Our target is a DinB family protein from Chitinophagaceae, with this sequence: MKITQLIAAHLQEAFEGNNWSDVNVKDTLDGITFRQATHVTNASPNTIAALLYHMTFYNKAIKQRLQGIEPEISAANGFDLQPITSEHDWVQLKKNAFDTVNELASAIRDFPDERLPEESPVGKGSFYKKLQGVIEHNYYHLGQIVILKNLIKKSQVD

The binder is a 66-residue miniprotein, and it starts out like this: SLSLEEFILLAVLSGAHDGISSEALAQIVKQQWPLYSKEPAPLDEKEIAKIVRKKMKENGIKDRSQ

Here is the predicted structure of the unmutated complex.
């Protein structure tokens, strides 16, 4: 069993299936309309859609690092989501999020276990630390999405 | 409902752990305020960023933009 296979499975569990948190992105977003996903609550200017976009931005960035490509991370820090104005836009954002995490998982599975302790070119920790970090990042923002969903359901935004 | 300044403070407090710059946070505020308030933002992004930086400093939050 490769360690990267375990890491990739751990990442994918945040999006679909069972995990230790008992929440995943797929089930959390089930039944959320584009109006709910773009609703601005009193809790944060960040919407469900903005957080999903931000998670996707960093999942893509980490995939690029595994491929030896230094990602461009602007001052917007992955919060530059263009307006979502239709259910179609929302469906496409969700599709991109799932495609990206699955592409990252595939890149992780292809990454050699023996390189996990190596310092990445960015110089801010090992590849292993960065892969742990992206899993932590996805769960952190999933927790925020769950709270926003609860607020939206309590307020009965359709 | 929140005033613009309260909305900015909320943005600052909710963005602290995201590592966002004051410029990017001002952009989010400018974009989202009309959706929240039903009124256009009365300040431009640079003016909002100035308030964001003030709120960051007052709350001990590091600005990623330096």
């Amino acid at each position: 069993m490769k360690i990267t296979q375990l890491i990739a499975a751990h990442l994918q569990e945040a999006f679909e299936g069972n995990n230790w948190s008992d929440v995943n992105v797929k089930d959390t977003l089930d039944g959320i309309t584009f109006r709910q996903a773009t609703h601005v609550t009193n809790a944060s200017p960040n919407t469900i859609a903005a957080l999903l976009y931000h998670m996707t931005f960093y999942n893509k960035a980490i995939k690029q690092r595994l491929q030896g490509i230094e990602p461009e991370i602007s001052a917007a820090n992955g919060f530059d989501l263009q307006p979502i104005t239709s259910e179609h836009d929302w469906v496409q954002l969700k599709k991109n999020a799932f495609d990206t995490v699955n592409e990252l998982a595939s890149a992780i599975r292809d990454f050699p276990d023996e390189r996990l302790p190596e310092e990445s070119p960015v110089g801010k920790g090992s590849f292993y630390k960065k892969l742990q970090g992206v899993i932590e990042h996805n769960y952190y923002h999933l927790g925020q999405i769950v709270i926003l969903k609860n607020l939206i359901k309590k307020s009965q935004v359709d | 409902s929140l005033s613009l300044e309260e909305f900015i403070l909320l943005a600052v407090l909710s963005g602290a752990h995201d590592g966002i710059s004051s410029e990017a946070l001002a952009q989010i505020v400018k974009q989202q305020w009309p959706l929240y308030s039903k009124e256009p933002a009365p300040l431009d992004e640079k003016e909002i960023a100035k308030i964001v930086r003030k709120k960051m400093k007052e709350n001990g939050i590091k600005d990623r933009s330096q």

The site we will look at is mostly loop. One stretch of the target runs from V40 to N46, another takes in I73 to N77, F79 and P83, and a helix contributes H141. Every structure and outcome here is computed, not measured, and could be wrong.

Each round makes replacements in the template, our best design so far. At first that is the starting binder, which the modelling cannot place on the target with confidence.

## Round 1: L2V

We begin with L2V, which shortens a hydrophobic side chain in the binder's opening loop. With no dependable pose, we cannot say what L2 touches. According to the prediction, L2V makes the binder worse at holding the target. The variant has no settled position either, so contacts offer no explanation. We keep the template.

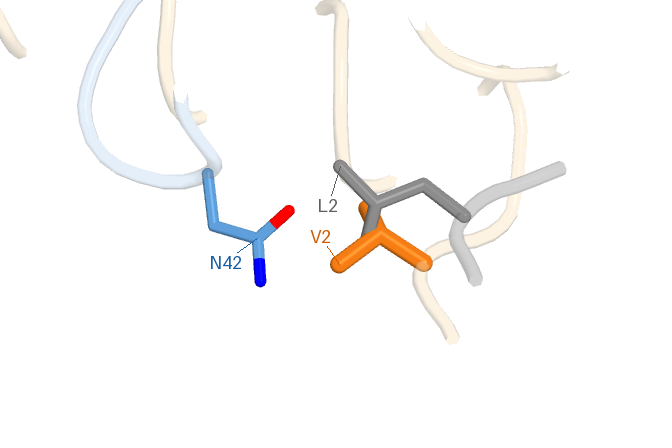
L2V beside target N42, with the old side chain in gray, the new one in orange and the target in blue. Here and below, any dashes link polar atoms that lie close in one sampled model; a bond that most other predictions lack is treated as absent in the text.

## Round 2: A16K, G19Y, Q32N

A16K and G19Y put large side chains into a binder loop, while Q32N shortens an amide in helix 2. None of the old residues has a known partner. Computationally, this binder compares unfavorably with the template. It remains unplaced, we cannot tell which replacement matters, and we set it aside.

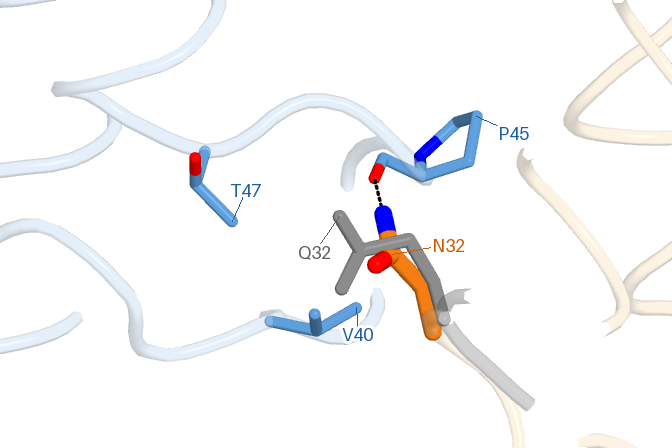
Q32N with target V40, P45 and T47.

## Round 3: F7M, L10Q

Now to the binder's helix 1, whose contacts are also unknown. F7M trades an aromatic ring for a flexible chain, and L10Q makes a hydrophobic position polar. The pair reduces predicted affinity for the target. Losing hydrophobic surface may be the cost, though without a pose that is a guess. The template stands.

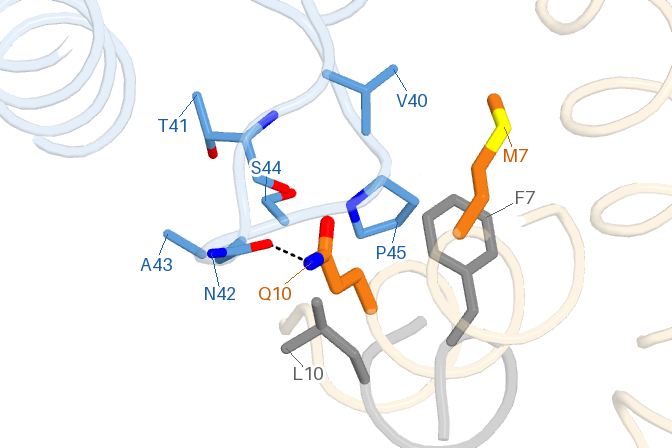
L10Q and F7M alongside target residues V40 to P45.

## Round 4: F7V, L10Y, A11I

On the same helix, still without known partners, F7V shrinks one side chain while L10Y and A11I enlarge two others. The combination is predicted to be unfavorable for binding. No clear pose emerges to tell us why, and we carry none of it forward.

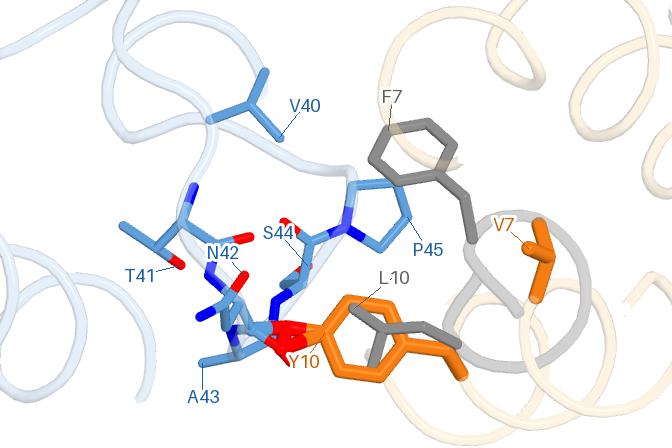
L10Y and F7V alongside target residues V40 to P45.

## Round 5: G19N, A24F, R64H

G19N and R64H alter two binder loops, and A24F puts a large ring on helix 2. Again we have no contacts for the old residues. The computed verdict is reduced binding. The variant's position is just as uncertain, leaving the cause open and the template unchanged.

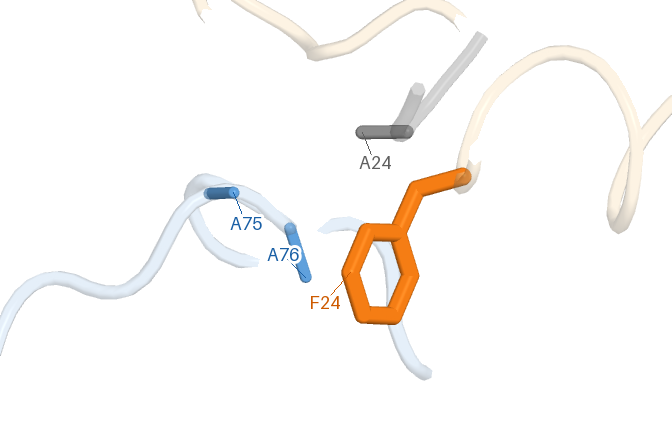
A24F with target A75 and A76.

## Round 6: H17R

H17R replaces a histidine in a binder loop, its partners unknown, with a longer, positively charged side chain. In comparison to the template, this binder shows a predicted loss of affinity. There is no reliable interface in which to look for a reason. We keep H17.

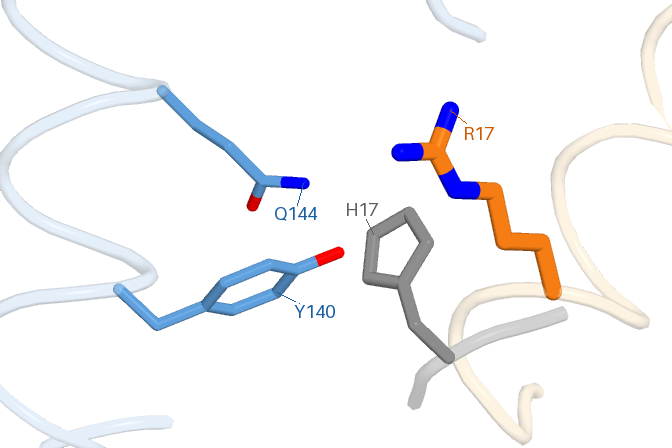
H17R with target Y140 and Q144.

## Round 7: K46E

K46E reverses a charge on the binder's helix 3, where the lysine has no established contact. According to the prediction, it leaves the binder about as good at holding the target as before. E46 makes no lasting contact with the target, which may be why its charge matters so little. The template stays as it is.

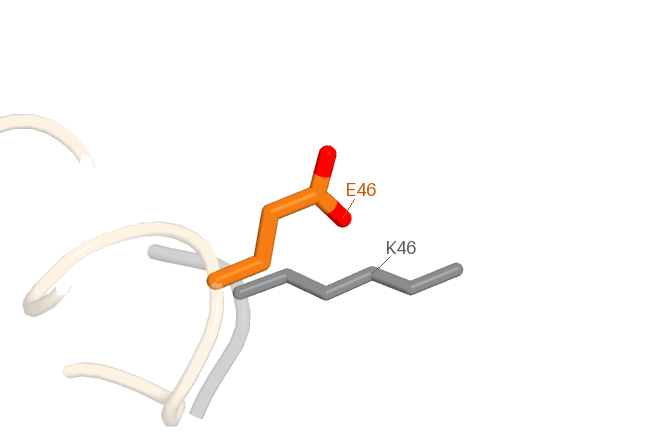
K46E, with no target residue near enough to draw.

## Round 8: G15M, A16K, Q32N

G15M adds a hydrophobic side chain at the end of the binder's helix 1, and A16K and Q32N return with it. The old residues still have no assigned partners. Computationally, this binder compares favorably with the template, and it takes over that role.

We now have an interface to read. The binder's M15 lies against target P45, N46 and F79. Its N32 rests on target V40 and hydrogen-bonds to the backbone of P45, while K16 has no steady partner. Methionine plausibly fills space that glycine leaves empty, and may steady the helix too. It is tempting to credit G15M alone, but round 2 also contained G19Y, so the comparison does not isolate it.

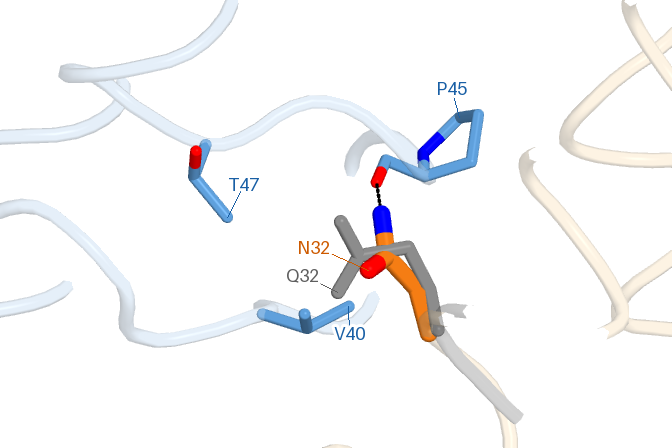
Q32N with target V40, P45 and T47.

## Round 9: L2M, E5R, G19Y

Here we try L2M, E5R and G19Y. The binder's L2 leans on target N42, E5 in helix 1 has no regular contact, and the backbone of G19 hydrogen-bonds to target N77. These replacements sharply reduce predicted affinity, and the pose becomes uncertain again. Reversing the charge at position 5 might disturb the binder itself, but we cannot separate that from the other changes. We discard the variant.

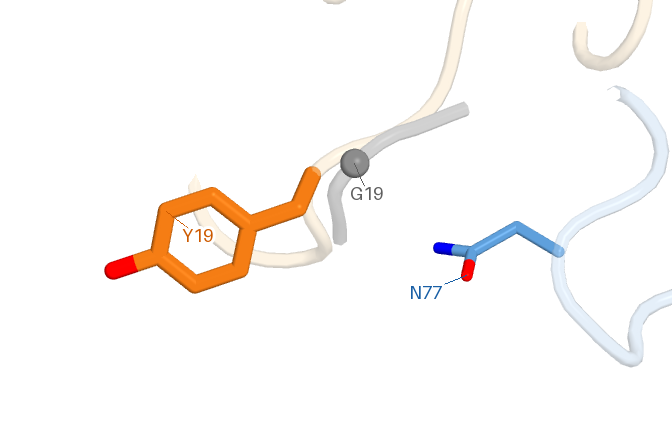
G19Y with target N77.

## Round 10: G19Y, K30A

This time G19Y comes with K30A. The glycine has its backbone bond to target N77, and K30, on the binder's helix 2, does not engage the target. The pair is predicted to be favorable for binding, and both join the template.

Y19 only grazes target A75 and N77, and A30 has no stable contact. Elsewhere, the binder's S14 settles against target P45 as F7 leaves it. These contacts do not clearly explain the gain. We do learn that tyrosine at 19 is acceptable, although it appeared in two rejected combinations.

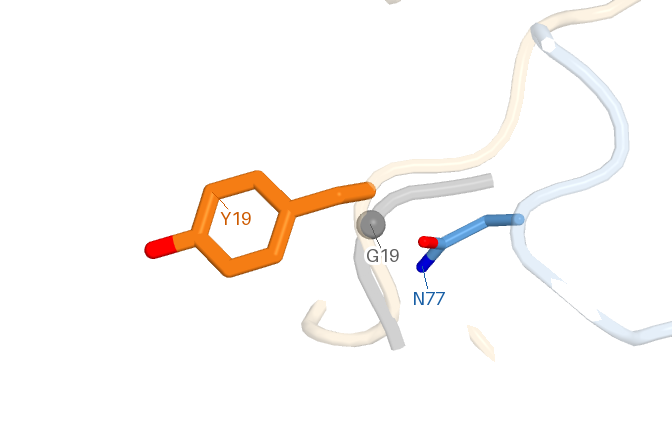
G19Y with target N77.

## Round 11: L2F, Q31G, Y36K

Next come L2F, Q31G and Y36K. The binder's L2 sits against target N42. On helix 2, Q31 just brushes target L81, and Y36 covers target V40, T41 and N42. The computed verdict is greatly reduced binding, so the template stands.

F2 still meets N42. K36 keeps V40 and hydrogen-bonds to N42, but gives up T41. The binder gains contacts from F7 to target P45 and from R64 to N77, while S14 leaves P45 and S21 loses its backbone bond to target A75. A lysine may be a poor substitute for tyrosine's broad face, and glycine may weaken helix 2. Either could contribute, as could the ring at position 2.

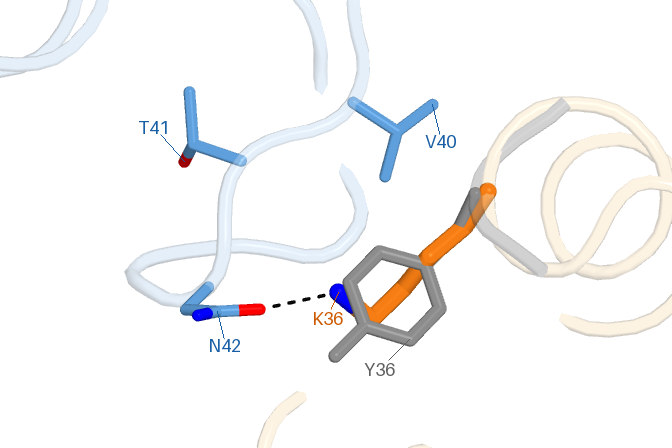
Y36K with target V40, T41 and N42.

## Round 12: M15Y

M15Y changes just the binder methionine that lies against target P45, N46 and F79. In comparison to the template, this binder shows a large loss of predicted affinity, and we keep methionine.

Yet Y15 reaches the same residues and adds a hydrogen bond to N46. The binder's F7 and L10 pick up P45, R64 bonds to the backbone of target I73, and S14 loses P45. So a longer list of contacts need not mean a better design. My inference is that a rigid ring fits this spot less comfortably than a flexible chain, and shifts the binder around it.

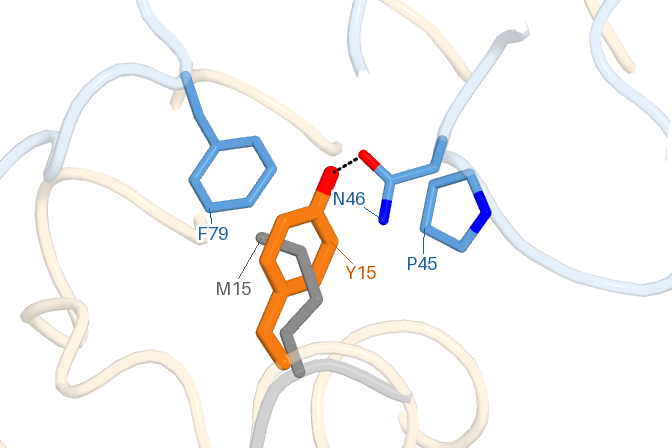
M15Y with target P45, N46 and F79.

## Round 13: W33Y

W33Y puts a smaller aromatic on the binder's helix 2, where the tryptophan has no persistent target contact. According to the prediction, it makes the binder better at holding the target, and it enters the template.

Y33 does not engage the target either, but the binder's F7 and I28 now both pack against target P45. As this is a lone replacement, it earns the credit. The effect is probably indirect, with the smaller ring letting helices 1 and 2 settle more closely around the proline.

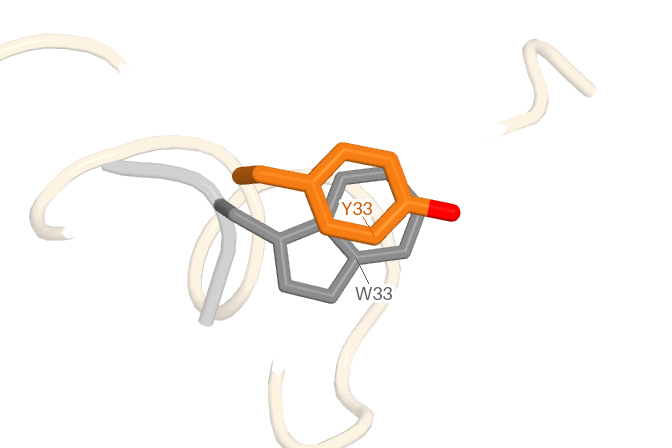
W33Y, with no target residue near enough to draw.

## Round 14: F7R, I20E, I28E

F7R, I20E and I28E all put charges in place of hydrophobic side chains. The binder's F7 touches target V40 and P45, I20 in the loop touches A76 and F79, and I28 on helix 2 touches P45 and F79. Computationally, this binder compares very unfavorably with the template, and we drop it.

It no longer has a trustworthy pose. Those target residues are nonpolar, so a charge buried against them would likely lose its water and find nothing to pair with. We cannot apportion the loss among the replacements.

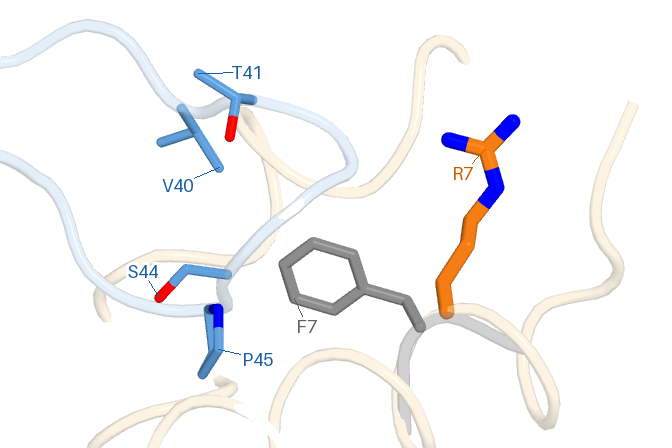
F7R, with the variant laid onto the earlier design's pose, beside target V40, T41, S44 and P45.

## Round 15: L2M, K38G, M56Y

L2M returns, now with K38G in a binder loop and M56Y on helix 3. Of the old residues, only L2 has a steady partner, target N42. Together the replacements enhance predicted affinity, and the template takes all three.

M2 stays on N42, G38 and Y56 make no consistent contact, and the binder's I28 loses target F79. The interface gives no evident reason for the gain. Looking back at round 9, both L2M and G19Y have now proved acceptable, which casts suspicion on E5R without isolating it.

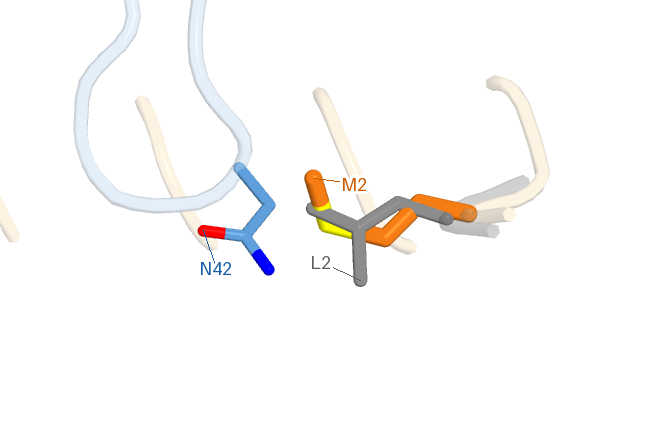
L2M with target N42.

## Round 16: M2R, M15F, S21Y

Now we make M2R, M15F and S21Y. The binder's M2 contacts target N42, and M15 contacts P45, N46 and F79. Its loop residue S21 rests on target A75, their backbones joined by a hydrogen bond. The set is predicted to be strongly unfavorable for binding, and we retain the template.

The pose dissolves into uncertainty. A ring at 15 echoes round 12, but tyrosine could also crowd the close backbone pairing at 21, and the new charge at 2 may play a part.

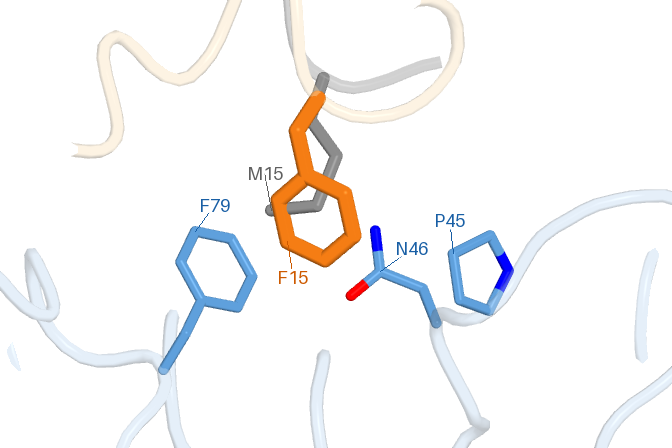
M15F with target P45, N46 and F79.

## Round 17: R53K, I61V

R53K on the binder's helix 3 and I61V in its tail are both conservative, and neither old residue holds a contact with the target. The computed verdict is improved binding, and both go into the template.

The new side chains have no steady partners either. However, the binder's Y19 gains a backbone hydrogen bond to target N77, and R64 now packs against that same asparagine. Perhaps the replacements let the tail and the loop sit better, though we cannot say which is responsible.

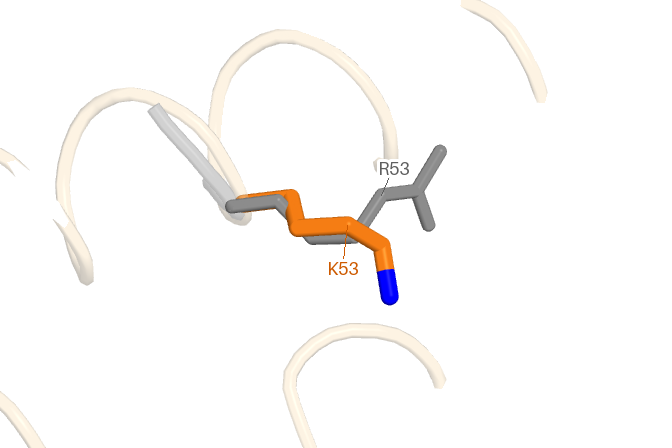
R53K, with no target residue near enough to draw.

## Round 18: F7Y, A11G

On the binder's helix 1, F7Y adds a hydroxyl to the ring touching target V40 and P45, and A11G removes a methyl group resting on P45. In comparison to the template, this binder shows a predicted loss of affinity, and we keep neither replacement.

Y7 retains P45 but loses V40, and G11 hardly reaches P45. The binder's S14, M15 and I28 all come away from that proline too. The hydroxyl may suit this nonpolar patch poorly, or glycine may leave a gap and loosen the helix.

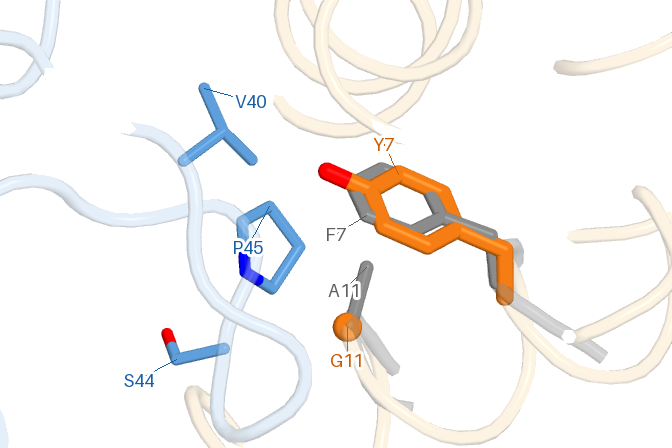
F7Y and A11G with target V40, S44 and P45.

## What the target wants

The best design overall is the template from round 17. It has a confidently modelled interface and is predicted to bind far better than the start. Its sequence is: SMSLEEFILLAVLSMKHDYISSEALAQIVAQNYPLYSGEPAPLDEKEIAKIVKKKYKENGVKDRSQ

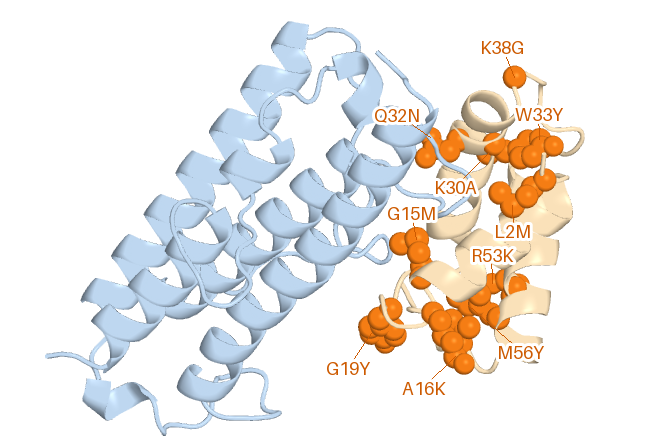
The final complex, with the target in pale blue, the binder in pale orange and side chains that differ from the start as orange spheres.

Above all, the predictions favor a snug, largely nonpolar surround for target P45, supplied by the binder's F7, A11, S14, M15 and I28. They favor flexible methionine at 15, a small side chain at 11, and hydrophobic ones at 7 and 28. Next door, the binder's N32 offers a short amide to the P45 backbone, L35 and the aromatic Y36 cover target V40, M2 meets target N42, and L10 lies on target A43 and S44.

On the other target loop, the favored design relies on backbone hydrogen bonds, from binder D18 and Y19 to N77 and from binder S21 to A75. The binder's hydrophobic I20 covers target A76 and F79, its small A24 sits against A76, and its R64 bonds to target S74 and N77.

The predictions argue against tyrosine at 15. From combined replacements, they also caution against phenylalanine there, charges at 7, 20, 28 or 36, bulk at 21, and glycine within the contacting helices. And they reward attention to positions just outside the interface, such as 33, where a smaller ring appears to help other side chains close around P45.